# Nanobody changes against an Acinetobacter STN domain-containing protein

The target was an STN domain-containing protein from Acinetobacter.

Target sequence: MKKLACVLLLSLMATNTFAMPEYRTEMQERLKASKKLSFDFESGIAVGRVLGLFENYFGNINIIYDPKVDQDKEITIDTGFNNGLVTFEKVLHRANLQYQVVGPNTIKILPK

Starting nanobody: QVQLVESGGGLVQAGGSLRLSCAASGSISRILDMGWYRQAPGKQRELVAVIAVEGFKVYADSVEGRSTISSDNAKNTVYLQLSSLKPEDTAVYYCNARVGGPLDPSITLNYWGQGTQVTVSS

Modelled complex:
Amino acid sequence: MKKLACVLLLSLMATNTFAMPEYRTEMQERLKASKKLSFDFESGIAVGRVLGLFENYFGNINIIYDPKVDQDKEITIDTGFNNGLVTFEKVLHRANLQYQVVGPNTIKILPK
Amino acid sequence: QVQLVESGGGLVQAGGSLRLSCAASGSISRILDMGWYRQAPGKQRELVAVIAVEGFKVYADSVEGRSTISSDNAKNTVYLQLSSLKPEDTAVYYCNARVGGPLDPSITLNYWGQGTQVTVSS
Repeated sequence: MKKLACVLLLSLMATNTFAMPEYRTEMQERLKASKKLSFDFESGIAVGRVLGLFENYFGNINIIYDPKVDQDKEITIDTGFNNGLVTFEKVLHRANLQYQVVGPNTIKILPK
Repeated sequence: QVQLVESGGGLVQAGGSLRLSCAASGSISRILDMGWYRQAPGKQRELVAVIAVEGFKVYADSVEGRSTISSDNAKNTVYLQLSSLKPEDTAVYYCNARVGGPLDPSITLNYWGQGTQVTVSS
């Protein structure tokens, strides 16, 4: 019993990329409750740079990328004054990207 | 090392306008963005506006429709135009620069100016 439980815990800890539904819901609620900011680009900017600015100004969020994501793809966007969730989803939609929440503060960006 | 010098603060009547300036000097080649924060007595420092070197702008909703941030990259200077000023805009306004680390650009360093007082009378 104790040895089997210990082995199961160690195996679970070793799988650090495991996505859990409660992390996604919690992240979405954090982004919805965030302060409203307006992100405005007059010309194209690399999507990786935009998401880095999002990371800095909308909360304590760590963004990581699937290797297939072209972080240098340029986008234009005017988000208006919106919460972090609406802003984040607008950026990803413009860049044709999607995401997974892979930790309590970690979002992985994926190609569509 | 980045030094920031603010100017343009002062006393203004409600409904008036001010233009704040922040000049950056020193190791400025790694600046990622510059911006303005403010702190009223008894309150936390809050974001007002940011401009990235690419021209990307961020505004807080507390100044919606009443502020414009701009830059003159040749002078390494950022401007904040405030209009339709209200007594609640009374605060010390601080310039901030976010700078990439010299050995690891993914590390961000923050530099702050001394602040400039803005007082809006009714």

All structures and effects of sequence changes described here were inferred computationally, not measured.

## CDR2 position 56

The first mutant changed F to N at position 56 of the nanobody (numbered sequentially along each chain, not by an antibody scheme). In the starting design, which served as the baseline, F56 lay against the target's F39, D40, F41, I45 and L53. With this change, the nanobody was predicted to bind less readily. The mutant had no reliable placement on the target, probably because a small polar amide could not replace a ring in such a greasy patch.

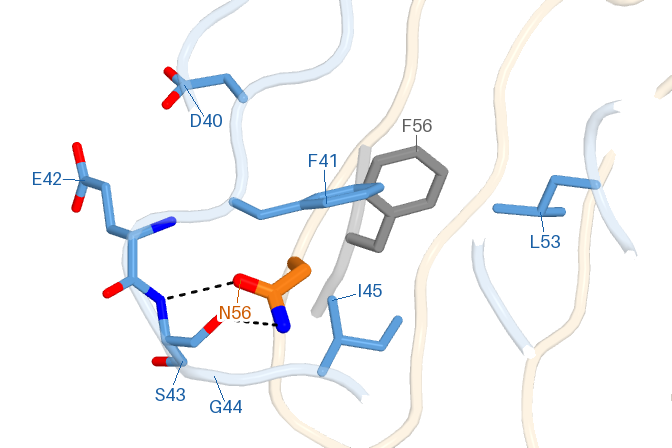
F to N at position 56, with the old side chain gray, the new one orange and target residues, including F41, I45 and L53, blue. Each close-up shows one of several predicted models, with close polar atoms joined by dashes; the text goes by what most predictions agree on, which may be fewer bonds.

Next came F to Y at position 56, adding a hydroxyl to the ring that touched those same target residues. Built into the baseline, it greatly loosened predicted binding, and the docking became uncertain. Aromaticity alone was evidently not enough; the hydroxyl may have lacked room or a hydrogen-bonding partner.

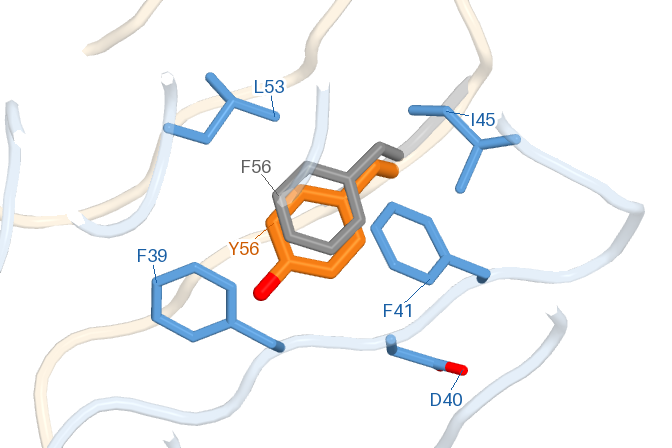
F to Y at position 56, overlaid on the earlier pose beside target F39, F41, I45 and L53.

## CDR1 and the target's R49

D to N at position 33 removed the charge from a side chain that only grazed the target's R49, L53 and Y57. The computed effect was strongly unfavorable, with no dependable binding position. Such light contacts did little to explain this, but since the two residues are nearly the same shape, attraction to the positive R49 may have mattered.

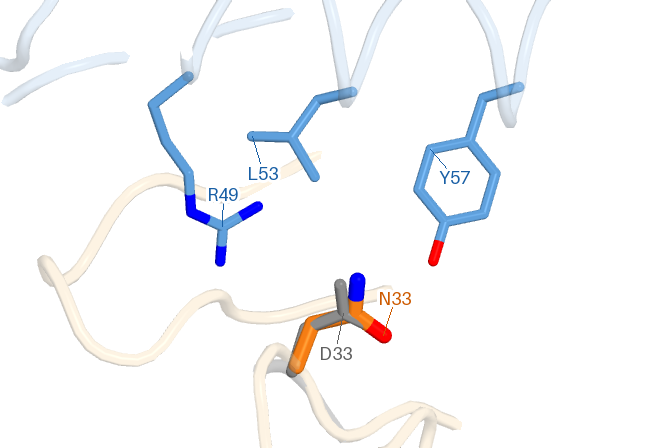
D to N at position 33, overlaid on the earlier pose beside target R49, L53 and Y57.

L to V at position 32 shortened a residue whose backbone was hydrogen-bonded to the target's R49. The nanobody was now expected to bind far less readily, and its orientation was unresolved. Valine has the same backbone atoms, so the contact offered no direct explanation. Branching close to the main chain might have reshaped the loop.

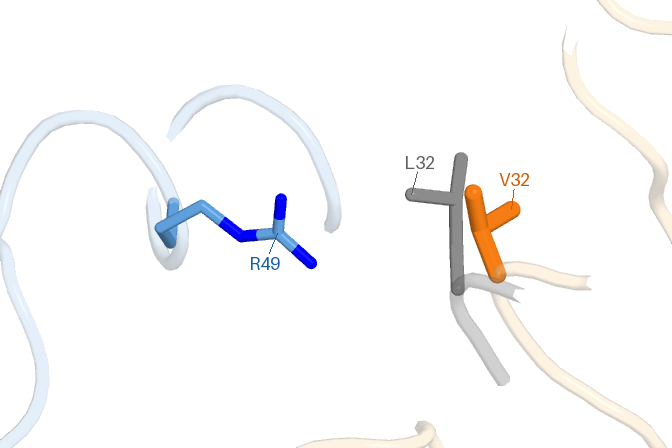
L to V at position 32, with target R49.

## CDR2 along the target's strand and helix

V to W at position 50 put the largest side chain where a small one had rested against the target's Y57. The change sharply weakened modelled binding and left no credible arrangement of the two proteins. The indole was probably too large for the space beside the target's helix.

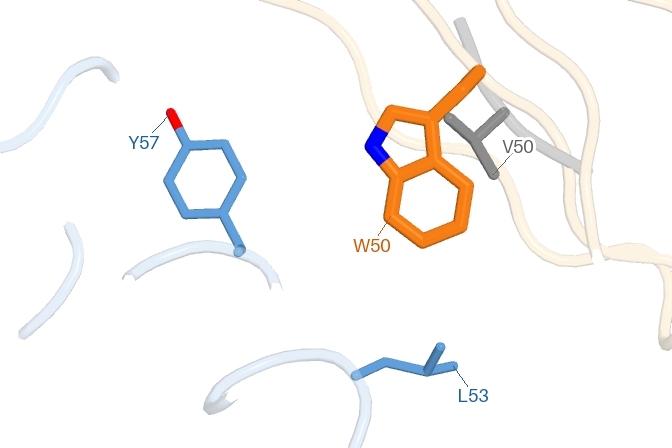
V to W at position 50, with target L53 and Y57.

Y to E at position 59 replaced a residue that made a backbone-to-backbone hydrogen bond with the target's S38 and leaned on its F81. The prediction was unfavorable, and the complex was poorly defined. Glutamate could in principle keep the backbone bond, so a likelier cost was trading an aromatic neighbor of F81 for a charge.

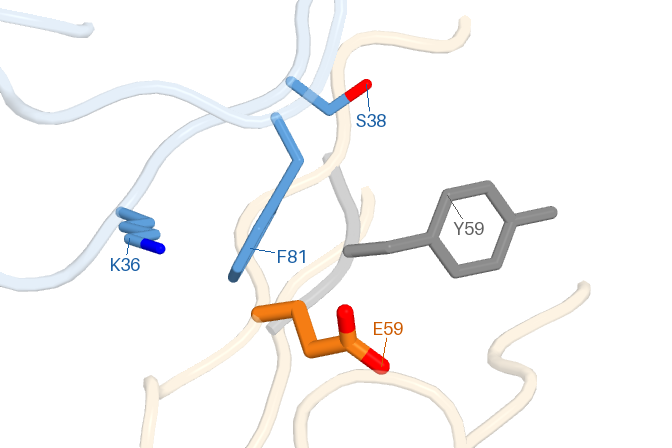
Y to E at position 59, with target K36, S38 and F81.

V to F at position 58 enlarged a side chain that touched L37 and F39 on the target's strand. This mutant was predicted to bind much less readily and could not be placed with confidence. Because the nanobody's residues on either side bonded to that strand through their backbones, a bulky ring here may have pried the chains apart.

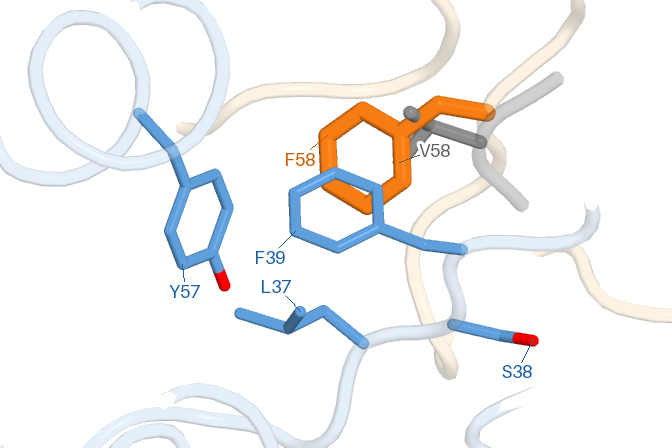
V to F at position 58, with target L37, S38, F39 and Y57.

E to W at position 54 replaced an acid that contacted the target's I45 and formed a salt bridge with its R49. On the baseline, this loosened predicted binding considerably, and no trustworthy complex emerged. Whatever nonpolar surface tryptophan offered, it apparently could not make up for the charge pair.

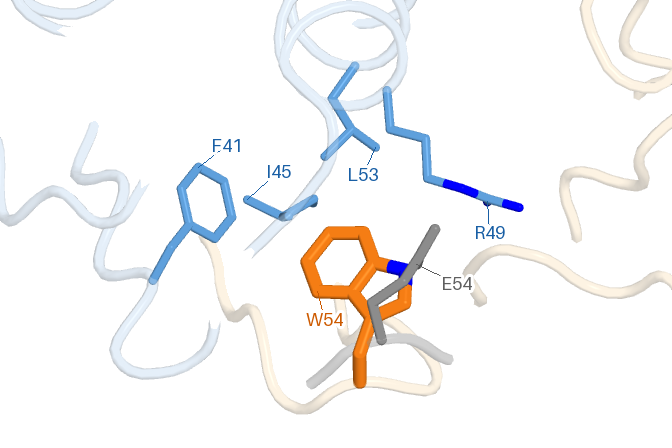
E to W at position 54, with target F41, I45, R49 and L53.

V to F at position 50 tried a smaller aromatic than tryptophan in place of the valine touching the target's Y57. The computed result was unfavorable, and the binding mode was again unclear. The penalty was milder than with tryptophan, consistent with limited room at this site.

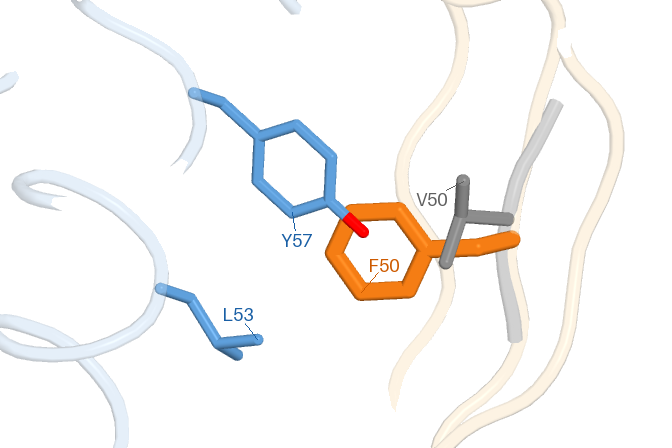
V to F at position 50, with target L53 and Y57.

## CDR3 and CDR1 facing the helix

R to I at position 98, in CDR3, replaced an arginine that contacted the target's N56 and sat close to its R49, which carries the same charge. The nanobody was now predicted to bind more readily, and this mutant became the baseline. I98 only brushed the target's N56 and Y57, while the nanobody's F56 lost its contacts with target F39 and D40. The gain therefore probably came from relieving repulsion rather than from new packing. In this model, the nanobody's D33 also formed a salt bridge with R49.

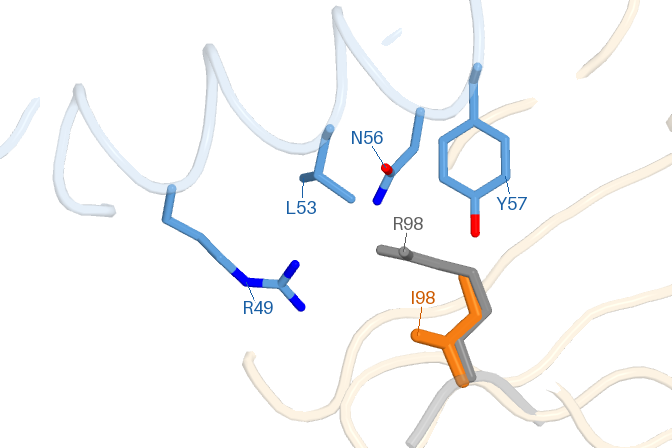
R to I at position 98, with target R49, L53, N56 and Y57.

D to V at position 33 swapped the acid now paired with the target's R49 for a small hydrophobic residue. Introduced into the new baseline, it severely weakened expected binding, leaving the nanobody without a well-defined position. As with asparagine, losing the negative charge was the simplest explanation.

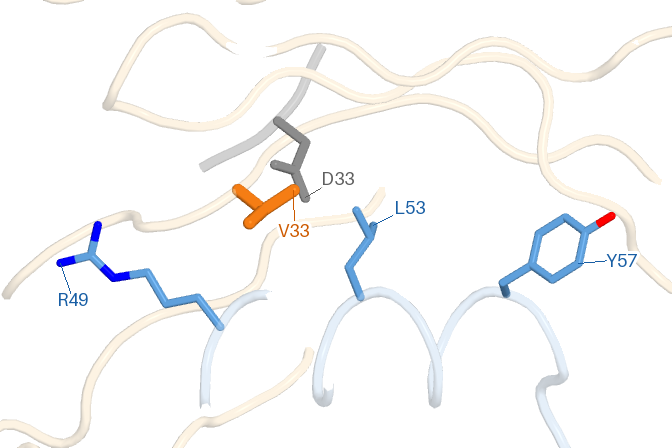
D to V at position 33, with target R49, L53 and Y57.

## CDR2 positions 54, 57 and 58

V to I at position 58 added one carbon to the side chain lying against the target's L37 and F39. The predicted effect was favorable, and the change joined I98 in the baseline. I58 kept both contacts and also reached the target's Y57, and the nanobody's F56 regained its contact with F39. Isoleucine likely filled a small gap between the target's strand and helix while keeping valine's branched shape, which suits a strand.

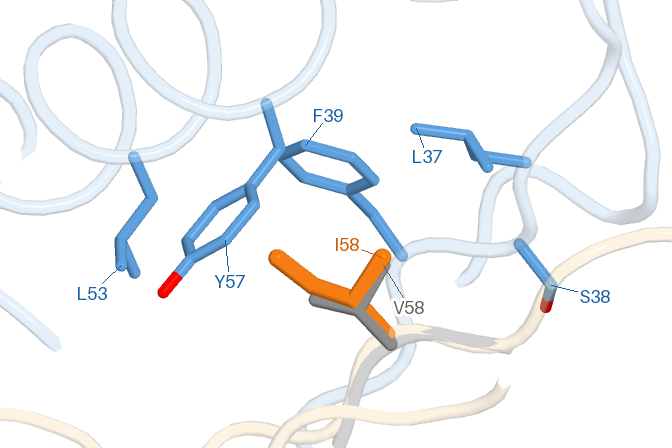
V to I at position 58, with target L37, F39, L53 and Y57.

E to I at position 54 removed an acid that, in this baseline, touched the target's F41 and I45 and still paired with its R49. The mutant was expected to bind far less readily and had no convincing docked position. Isoleucine might have suited the two nonpolar neighbors, but like tryptophan it offered R49 no opposite charge.

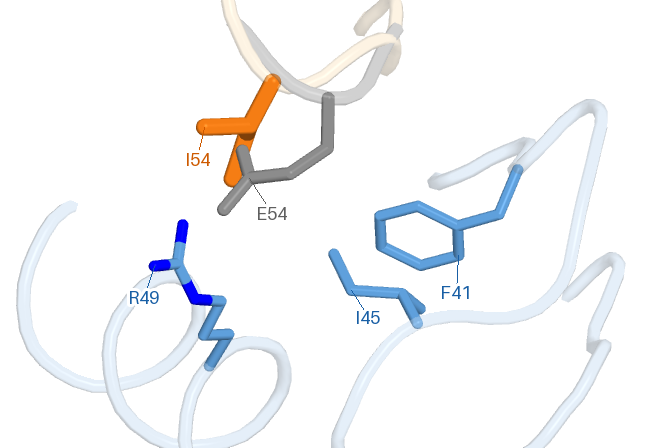
E to I at position 54, with target F41, I45 and R49.

E to R at position 54 reversed the charge of that same partner of the target's R49. Modelled binding loosened greatly, and the placement was unreliable. Arginine would both break the salt bridge and bring two positive charges together. Aromatic, aliphatic and basic replacements had all fared badly, pointing to the acid as the important feature.

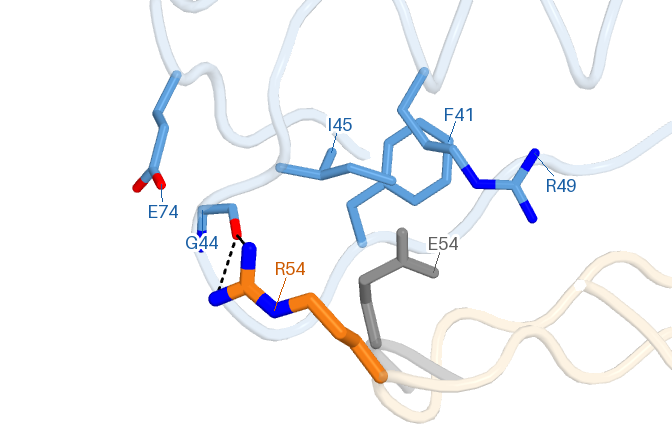
E to R at position 54, with target F41, I45, R49 and E74.

I to F at position 58 put a ring where isoleucine met the target's L37, F39 and Y57. The prediction was strongly unfavorable, and the interface could not be pinned down. This matched the earlier phenylalanine mutant and suggested that the space took one extra carbon but not a whole ring.

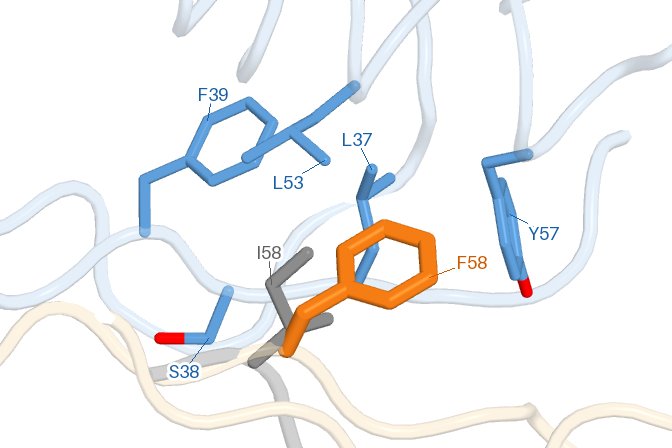
I to F at position 58, with target L37, F39, L53 and Y57.

K to H at position 57 of the nanobody altered a residue whose backbone was hydrogen-bonded to that of the target's D40. The nanobody was predicted to bind less readily. H57 kept the same bond, so the contacts did not explain the drop. Lysine's charge may have helped at a distance near the acidic D40, but that was only a guess.

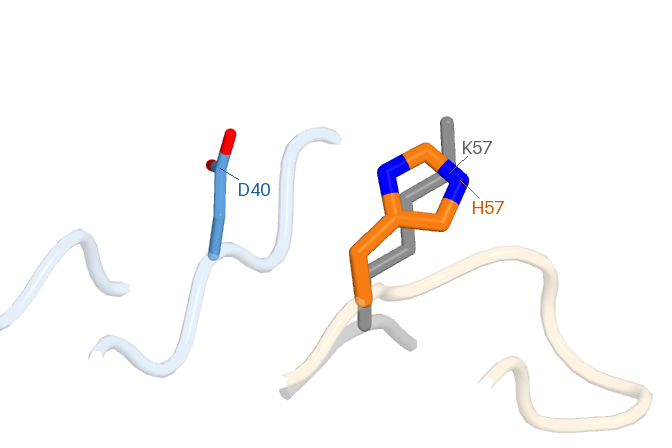
K to H at nanobody position 57, with target D40.

I to T at position 58 kept a branched side chain against the target's L37, F39 and Y57 but made it smaller and polar. Placed in the baseline, it cut predicted binding steeply, and no clear pose was found. Threonine is about the size of the original valine, so the likely problem was a hydroxyl among hydrophobic neighbors.

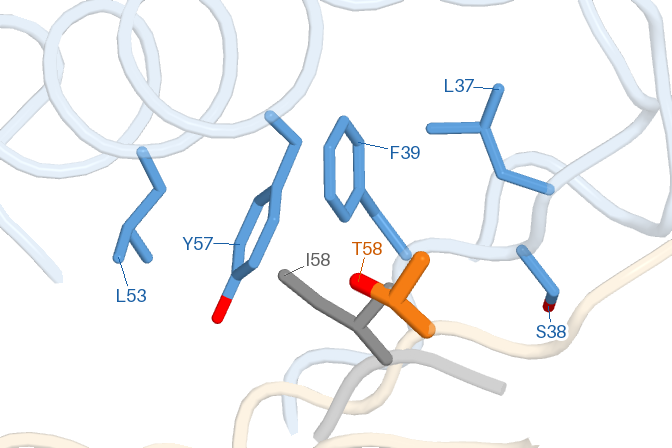
I to T at position 58, with target L37, F39, L53 and Y57.

## Positions 33 and 50 beside the helix

D to M at position 33 exchanged the acid bridging to the target's R49 for a long, flexible, nonpolar side chain. The computed effect was highly unfavorable. This mutant did settle into a pose, with M33 against the target's L53 and Y57, but its salt bridge was gone. New hydrophobic contacts apparently could not replace the charge, which asparagine and valine had also lacked.

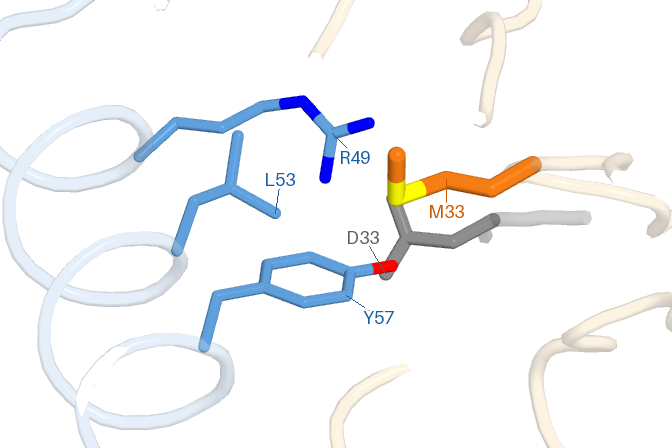
D to M at position 33, with target R49, L53 and Y57.

V to F at position 50 was tried again, this time with I58 and I98 present and the valine still touching the target's Y57. The mutant was predicted to bind far less readily than the baseline, and its position on the target was doubtful. The two isoleucines had evidently not made room for a ring here.

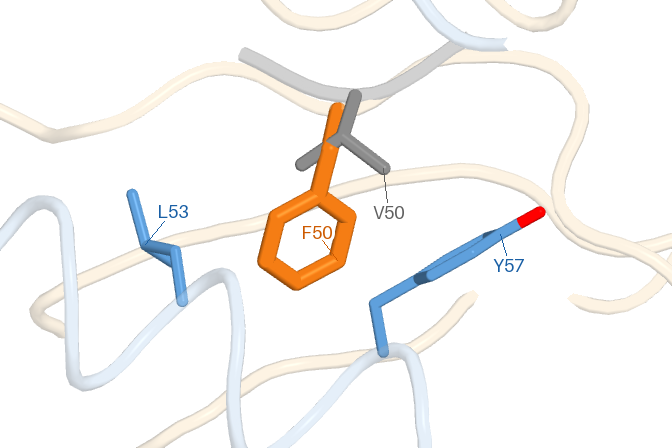
V to F at position 50, with target L53 and Y57.

## The interface as a whole

The best design carried two changes, R to I at position 98 and V to I at position 58. It was predicted to bind far better than the starting nanobody, although its modelled interface was only moderately certain.

Final nanobody: QVQLVESGGGLVQAGGSLRLSCAASGSISRILDMGWYRQAPGKQRELVAVIAVEGFKIYADSVEGRSTISSDNAKNTVYLQLSSLKPEDTAVYYCNAIVGGPLDPSITLNYWGQGTQVTVSS

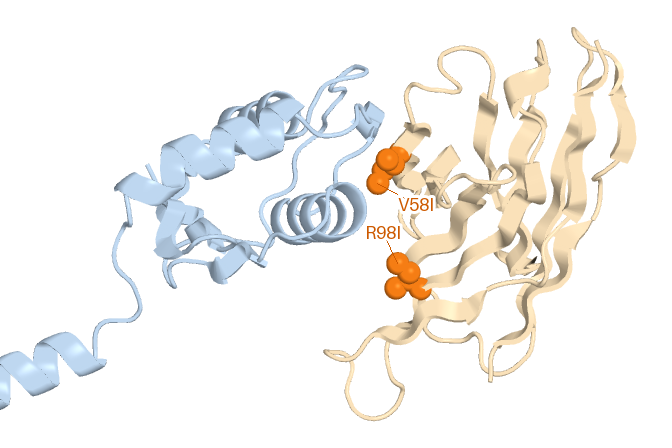
The final complex, with the target pale blue, the nanobody pale orange and the side chains that differ from the start as orange spheres.

Around the target's R49, the predictions favored negative charge. The nanobody's D33 and E54 both formed salt bridges with it, and L32 added a backbone hydrogen bond. Every replacement tried at those positions carried a large predicted cost. At position 98, neutral isoleucine was preferred to arginine, probably because it removed a competing positive charge.

On the target's hydrophobic surface, the predictions favored closely fitted nonpolar side chains. The nanobody's F56 lay among target F39, F41, I45, L53 and I77 and did better than either asparagine or tyrosine. Position 58 did best with isoleucine, which spanned target L37, F39 and Y57, and position 50 did better with valine than with either aromatic.

Along the target's strand, the final model paired the backbones of the nanobody's K57, Y59 and D61 with target D40, S38 and K36, respectively. Lysine was preferred to histidine at 57, and tyrosine to glutamate at 59, beside target F81. The framework residues L47, D61 and E64 also made contact but were never varied.

By these predictions, the things to avoid were losing either acid near the target's R49, placing a positive charge beside it, forcing rings into nanobody positions 50 or 58, and putting polar groups at 56 or 58.